Antibody Fv design against a bacterial phage tail assembly chaperone-like domain-containing protein

The target was a phage tail assembly chaperone-like domain-containing protein, with this sequence: MEHGFFHPSRGYWQTNSEPPQHILDGYPEGTVEVPLKPGANYEWDGLKWVQLPPPAPTEDEILSQRDALLKESDWTQLPDTPVDQSTWVTYRQELRDIPQQEGFPESVIWPTKPEQ

The starting Fv, numbered sequentially along each chain, was: VH: QVQLTESGPGLVAPSQSLSITCTVSGFSLTKYFIHWVRQPPGKGLEWLVVINPNGRAGYNSALKSRLSISKDNSKSQVFLKMNSLQTDDTAMYYCARGFKFAYWGQGTTLTVSS VL: DIELTQSPATLSVTPGDSVSLSCRASQSVGSMLHWYQQKSHESPRLLIKYASDLDSGIPSRFSGSGSGTDFTLSINSVETEDFGMYFCQQIMDYPYTFGGGTKLEIK

Folding the sequences together gives this model.
Amino acid sequence: MEHGFFHPSRGYWQTNSEPPQHILDGYPEGTVEVPLKPGANYEWDGLKWVQLPPPAPTEDEILSQRDALLKESDWTQLPDTPVDQSTWVTYRQELRDIPQQEGFPESVIWPTKPEQ
Amino acid sequence: QVQLTESGPGLVAPSQSLSITCTVSGFSLTKYFIHWVRQPPGKGLEWLVVINPNGRAGYNSALKSRLSISKDNSKSQVFLKMNSLQTDDTAMYYCARGFKFAYWGQGTTLTVSS
Amino acid sequence: DIELTQSPATLSVTPGDSVSLSCRASQSVGSMLHWYQQKSHESPRLLIKYASDLDSGIPSRFSGSGSGTDFTLSINSVETEDFGMYFCQQIMDYPYTFGGGTKLEIK
Repeated sequence: MEHGFFHPSRGYWQTNSEPPQHILDGYPEGTVEVPLKPGANYEWDGLKWVQLPPPAPTEDEILSQRDALLKESDWTQLPDTPVDQSTWVTYRQELRDIPQQEGFPESVIWPTKPEQ
Repeated sequence: QVQLTESGPGLVAPSQSLSITCTVSGFSLTKYFIHWVRQPPGKGLEWLVVINPNGRAGYNSALKSRLSISKDNSKSQVFLKMNSLQTDDTAMYYCARGFKFAYWGQGTTLTVSS
Repeated sequence: DIELTQSPATLSVTPGDSVSLSCRASQSVGSMLHWYQQKSHESPRLLIKYASDLDSGIPSRFSGSGSGTDFTLSINSVETEDFGMYFCQQIMDYPYTFGGGTKLEIK
């Protein structure tokens, strides 16, 4: 089964089985066996795998989330809908204005969805 | 062939210090992590500390204030020290190699008793 | 600390029975979990690494399964040499905690 290795210049690699001694001897000096890497979002710090922070969201990711919320709330704009339409108009306008926020896209303040 | 052997004092008094040695053969301490694990009589296993090939250590934080670990690569020895011993530090102390923990020493018993 | 809860604490069986031992983690450990057998006055013996990978020289009647928080060690047709203690260990994060163990004993 798999074995994990790390070298500061080469990074992390795995093998399907324990390498025979002549292969181990060919690895760069400073290579160490490490636990299998838990996922792509981990970094080896010399002692353990440390989970990296999530990447900052892109503009496209934020706008996709915003567009989904606009679509989800389209029903509130129909005639005779039993909701306070002015509250929903304000909410939807705040969604449209997300790209104008000073923190966009890294630190977005999402408007609170109105109650029905 | 890969071997690990623990050695230590056997019996110590409370408040004294533990010093135990893991002697290894069949591999280099410059390529493998060495862990210390202990087991109180009739109880489960407790992971204590690890030392990497470069001599850096990762600790069980509950015990970190009392533990130190070091090694001598040329002598193939890893040293565990624990201060301020109490009777509940009485246990079998094992060293083990790597992150699969496939190789263990036979253990050395420490009894903390007046 | 990541706690590992093993159940049951004791299994009493007759040789030839098949058994399953449970290990539940307090948070996800992915597949970063090992299983050990320990007989009286011996050091632990690795059985299964990374949840399901049978260690070299371990009989095929042993198998491991699970990921995340729920793990199982299975022994198909228990033999007399299998009686003893069984421990799980997670290696996801410090401290690399062990479970409290399951004792497998003859009925």

All structures and binding outcomes described here are computed predictions, and none was tested by experiment.

Round 1 made the replacement VL M32D in CDR-L1, and predicted binding was reduced. The methionine had only grazed target P35, L36 and P38, and with aspartate the complex could not be modelled reliably. These target residues are nonpolar, so a carboxylate beside them would probably give up water without finding a partner.

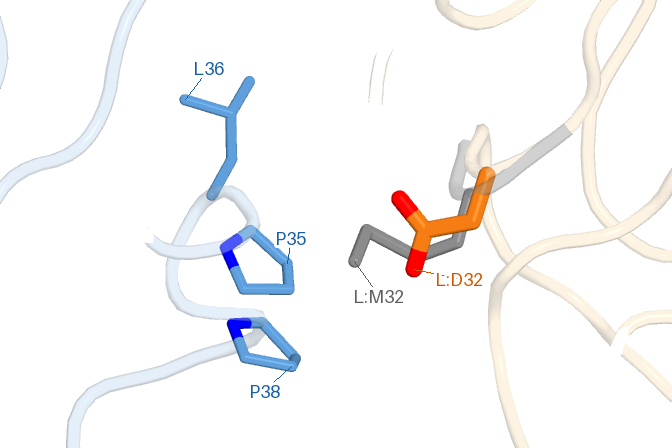
VL M32D beside target P35, L36 and P38, with the old side chain in gray, the new one in orange and the target's residues in blue. In every panel, a dashed line is a polar contact in that particular model; only those that persist from model to model count as bonds in the text.

In round 2, VH F33L in CDR-H1 was disfavored by the calculation. The phenylalanine had rested against a hydrophobic patch formed by target V32, W44 and L47, and the leucine variant had no dependable binding position. Leucine is also hydrophobic, which suggests that the patch needed the size and flat face of the ring as well.

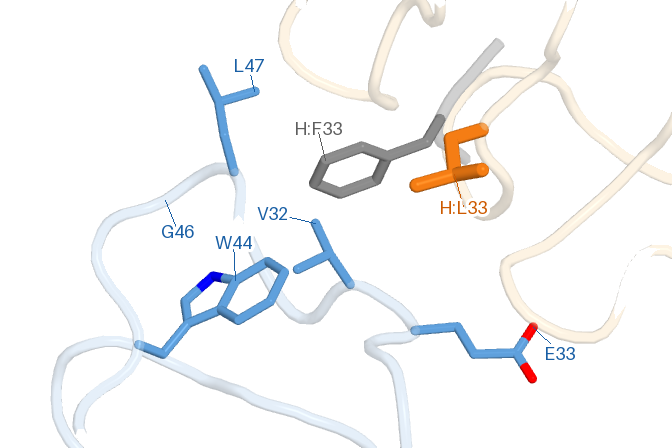
VH F33L with target V32, E33, W44, G46 and L47.

Round 3 tried VH N52Y in CDR-H2, and predicted affinity was lower. The asparagine had hydrogen-bonded to the backbone of target G46 while lying against target L47. The variant's placement was uncertain, but a bulky ring would be unlikely to reproduce the bond that a short amide made so close to the main chain.

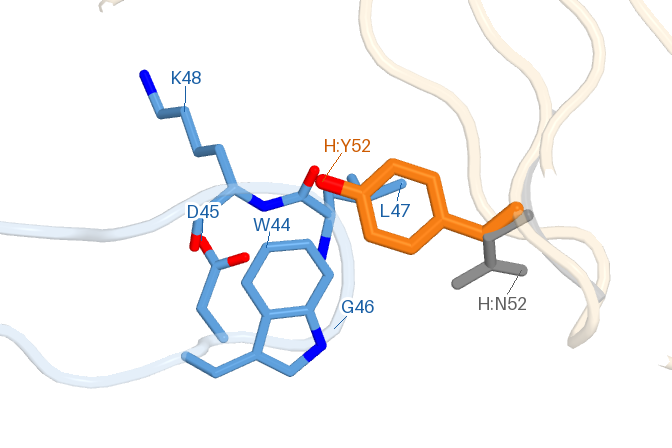
VH N52Y, laid onto the earlier design's pose, with target W44, D45, G46, L47 and K48.

VL Y50G, in CDR-L2, gave a predicted loss in round 4. The tyrosine had both leaned on target L36 and hydrogen-bonded to its backbone. Glycine has no side chain to do either job, which may be why no convincing complex emerged.

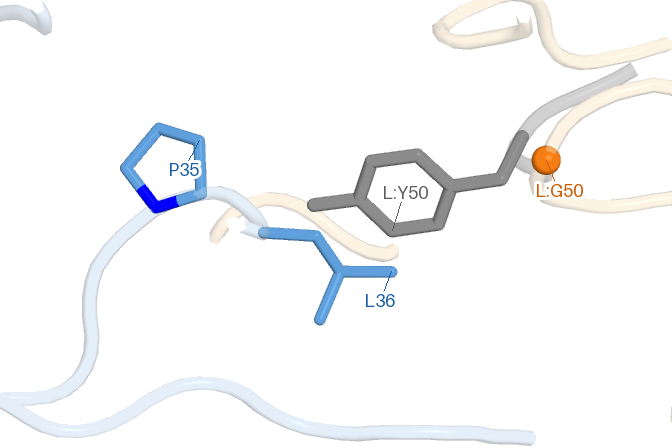
VL Y50G beside target P35 and L36.

With VL D53H in round 5, also in CDR-L2, predicted binding was improved. The aspartate had simply touched target M1, whereas the histidine hydrogen-bonded to the M1 backbone and lay against target E2. Removing a negative charge near that glutamate plausibly helped too. This design became the baseline.

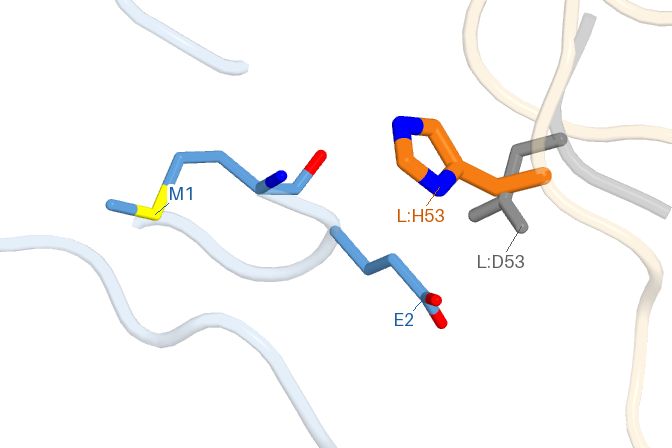
VL D53H beside target M1 and E2.

Round 6 tested VL Y50R, which was predicted to bind much more weakly. In the new baseline the tyrosine contacted target E2 as well as L36, and kept its bond to the L36 backbone. Arginine might have been expected to pair with E2, yet the variant could not be placed with confidence. Taken with the glycine result, this suggested that the site needed a rigid ring with a polar tip, which length and charge could not replace.

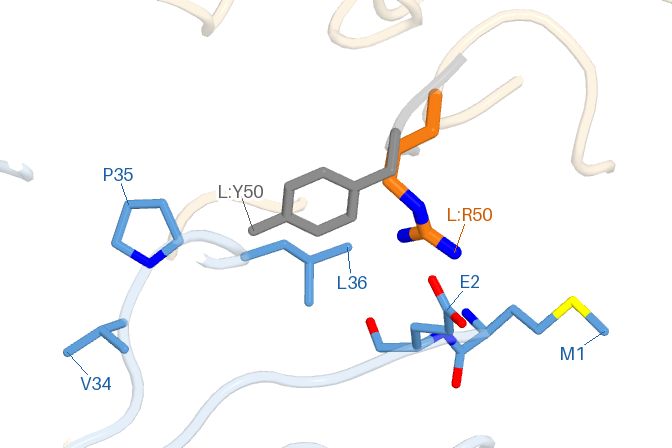
VL Y50R with target M1, E2, V34, P35 and L36.

In round 7, VL D93Y in CDR-L3 brought a large predicted loss. The aspartate had formed a salt bridge with target K48, and the tyrosine variant yielded no trustworthy arrangement. The likely cost was the missing charge pair, although the added bulk could have contributed.

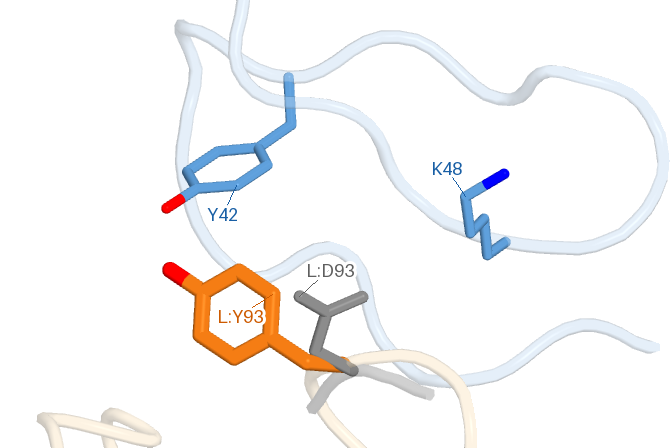
VL D93Y near target Y42 and K48.

Round 8 introduced VH K100T in CDR-H3, and predicted affinity was much higher. The lysine had made a salt bridge with target E33 and had both touched and hydrogen-bonded to target H3. Threonine kept only the close contact with H3, so the local interactions did not explain the result. Elsewhere, however, VH F99 gained contact with target E33, VH Y103 formed a hydrogen bond to target E18, and VH F33 picked up the contact with target V32 also seen in the starting design. The shorter side chain may have let the surrounding residues settle more closely against the target. The replacement joined VL D53H in the baseline.

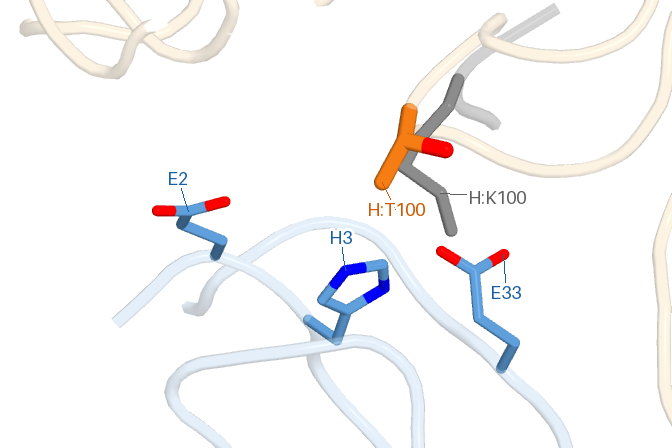
VH K100T with target E2, H3 and E33.

Round 9 repeated VH F33L on this baseline, and it was strongly disfavored by the calculation. Once again the ring's contacts with target V32, W44 and L47 gave way to an unreliable model. The gains made elsewhere had evidently not relieved the dependence on this phenylalanine.

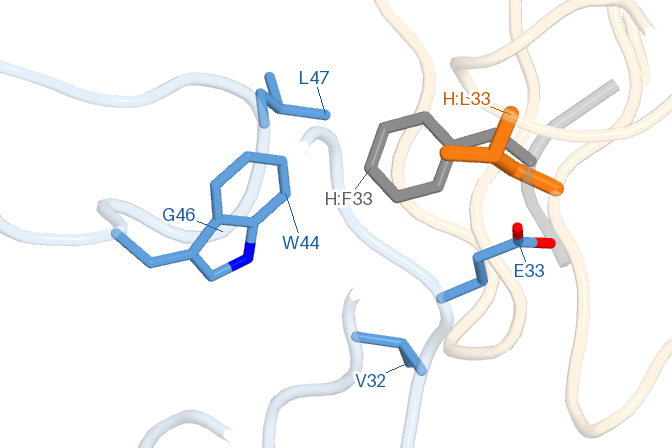
VH F33L with target V32, E33, W44, G46 and L47.

For VH Y32I in CDR-H1, the replacement in round 10, predicted binding was reduced. The tyrosine had lain against target E33, which isoleucine scarcely reached, and VH F99 lost its own contact with that glutamate. A branched aliphatic side chain seemed less able than a ring to hold this part of the interface together.

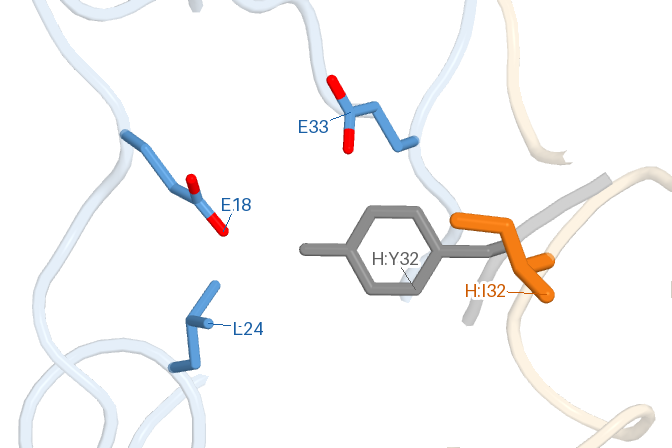
VH Y32I with target E18, L24 and E33.

Round 11 made VH F33Y, and predicted affinity was much lower. The variant differed only by a hydroxyl, but it had no well-defined position on the target. The patch at target V32, W44 and L47 probably offered neither room nor a partner for that polar group. With leucine also disfavored, the site appeared to select for both shape and nonpolar character.

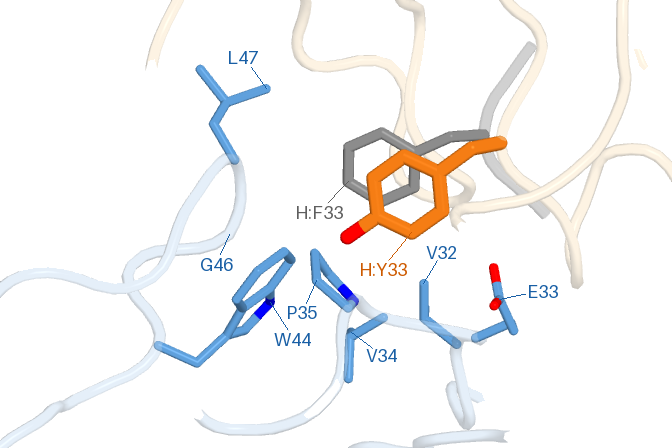
VH F33Y, laid onto the earlier design's pose, with target V32, E33, V34, P35, W44, G46 and L47.

VH A57S in CDR-H2 left predicted binding essentially unchanged in round 12. Alanine and serine each only brushed target L47, consistent with a rim position where a small hydroxyl made little difference. The baseline kept alanine.

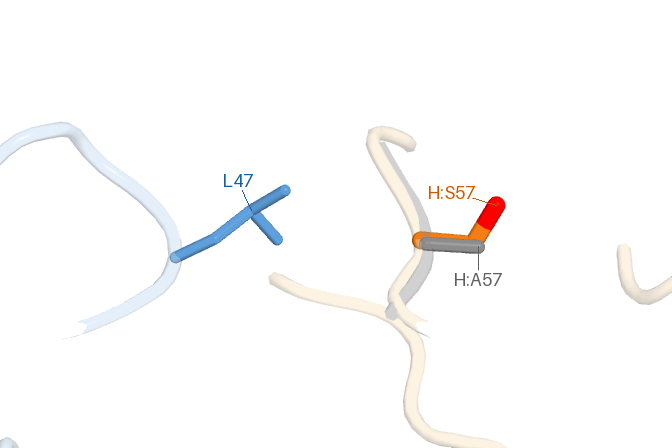
VH A57S near target L47.

In round 13, the VH Y32D variant was predicted to bind much more weakly. The ring that had lain against target E33 was gone, and the modelled complex was no longer dependable. Aspartate would also put a negative charge beside that glutamate, and repulsion could explain why it fared worse than isoleucine.

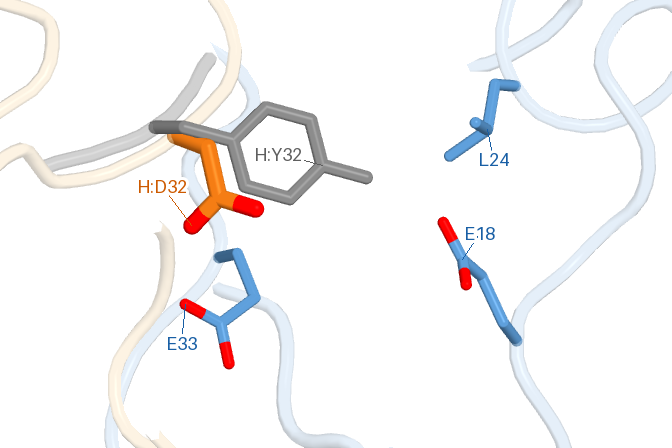
VH Y32D, laid onto the earlier design's pose, with target E18, L24 and E33.

Round 14 tried VH K31R in CDR-H1 and gave a predicted gain. The lysine had engaged the target through a main-chain hydrogen bond with the backbone of E33. Arginine preserved that bond, added hydrogen bonds to the backbones of target L24 and T31, and rested against L24. Both residues are positive, so the benefit probably came from the guanidinium group, which reaches farther and can donate to several carbonyls at once. The replacement was carried into the baseline.

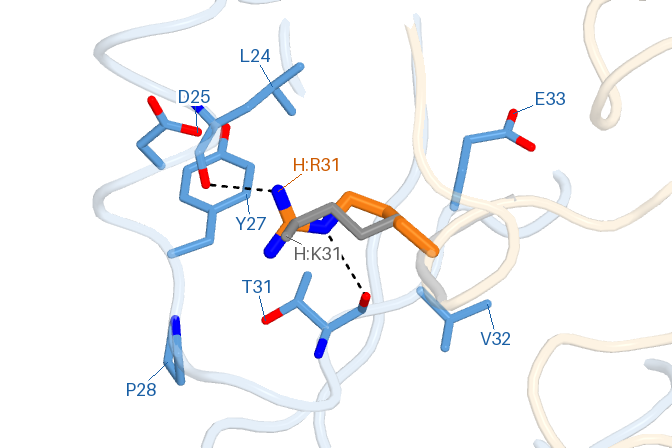
VH K31R with target L24, D25, Y27, P28, T31, V32 and E33.

Predicted affinity stayed about level in round 15, with VH R56L in CDR-H2. The arginine had hydrogen-bonded to the backbone of target D45 and lain against target L47, while leucine kept only the L47 contact. Either the bond was worth little or the hydrophobic contact made up for it. The baseline retained arginine.

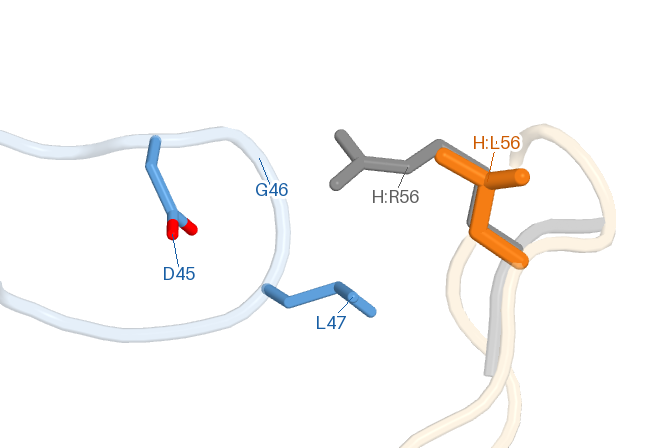
VH R56L with target D45, G46 and L47.

Round 16 tested VH Y32F, and the calculation showed no clear preference. Phenylalanine lay against target E33 as tyrosine had. The neighboring VH R31 gained hydrogen bonds to the backbones of target Y27 and P28, but these brought no evident predicted benefit. Set beside the isoleucine and aspartate results, this implied that the ring mattered and the hydroxyl was dispensable. Tyrosine stayed in the baseline.

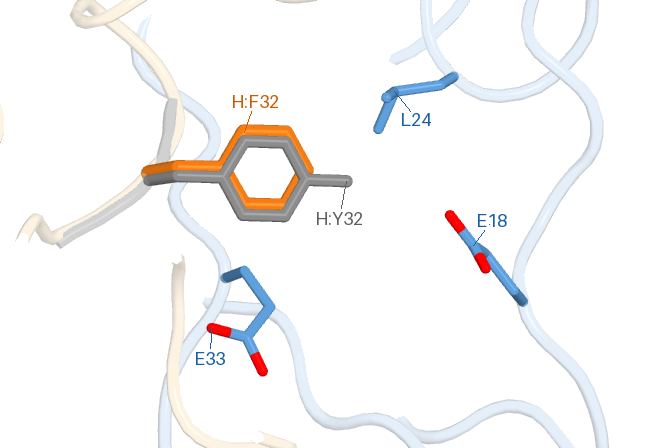
VH Y32F with target E18, L24 and E33.

The best design was therefore the baseline from round 14, carrying VL D53H, VH K100T and VH K31R. It was predicted to bind much more tightly than the starting Fv, although confidence in its modelled interface was only moderate. In that model VL H53 still touched target E2 but no longer showed its bond to M1, and VH R97 formed a salt bridge with target E18.

Its sequence was: VH: QVQLTESGPGLVAPSQSLSITCTVSGFSLTRYFIHWVRQPPGKGLEWLVVINPNGRAGYNSALKSRLSISKDNSKSQVFLKMNSLQTDDTAMYYCARGFTFAYWGQGTTLTVSS VL: DIELTQSPATLSVTPGDSVSLSCRASQSVGSMLHWYQQKSHESPRLLIKYASHLDSGIPSRFSGSGSGTDFTLSINSVETEDFGMYFCQQIMDYPYTFGGGTKLEIK

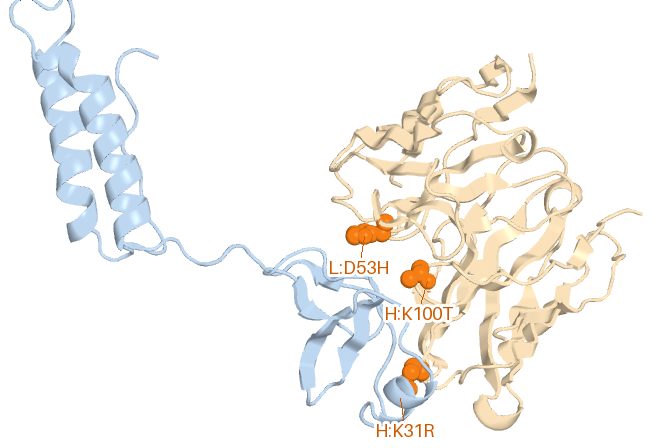
The whole final complex, with the target in pale blue, the binder in pale orange and the side chains that differ from the start as orange spheres.

Overall, the predictions favored aromatic side chains at the core contacts. The target patch of V32, W44 and L47 preferred phenylalanine at VH 33, target E33 accepted tyrosine or phenylalanine at VH 32, and target L36 preferred tyrosine at VL 50. Around these, the calculations favored hydrogen bonds to exposed target backbone, from arginine at VH 31 to L24 and T31 and from asparagine at VH 52 to G46. They also favored aspartate at VL 93 opposite target K48, histidine over aspartate at VL 53 beside target E2, and the compact threonine over lysine at VH 100 beside target H3, even at the price of a salt bridge. VH F99 and Y103 and VL M92 and Y94 also made contacts but were never varied, while VH 56 and 57 tolerated the replacements tried.

The changes to avoid, according to the predictions, were removing the rings at VH 32, VH 33 or VL 50, adding a hydroxyl at VH 33, putting a bulky tyrosine at VH 52 or VL 93, and placing aspartate at VH 32 beside target E33 or at VL 32 beside the nonpolar target residues P35, L36 and P38.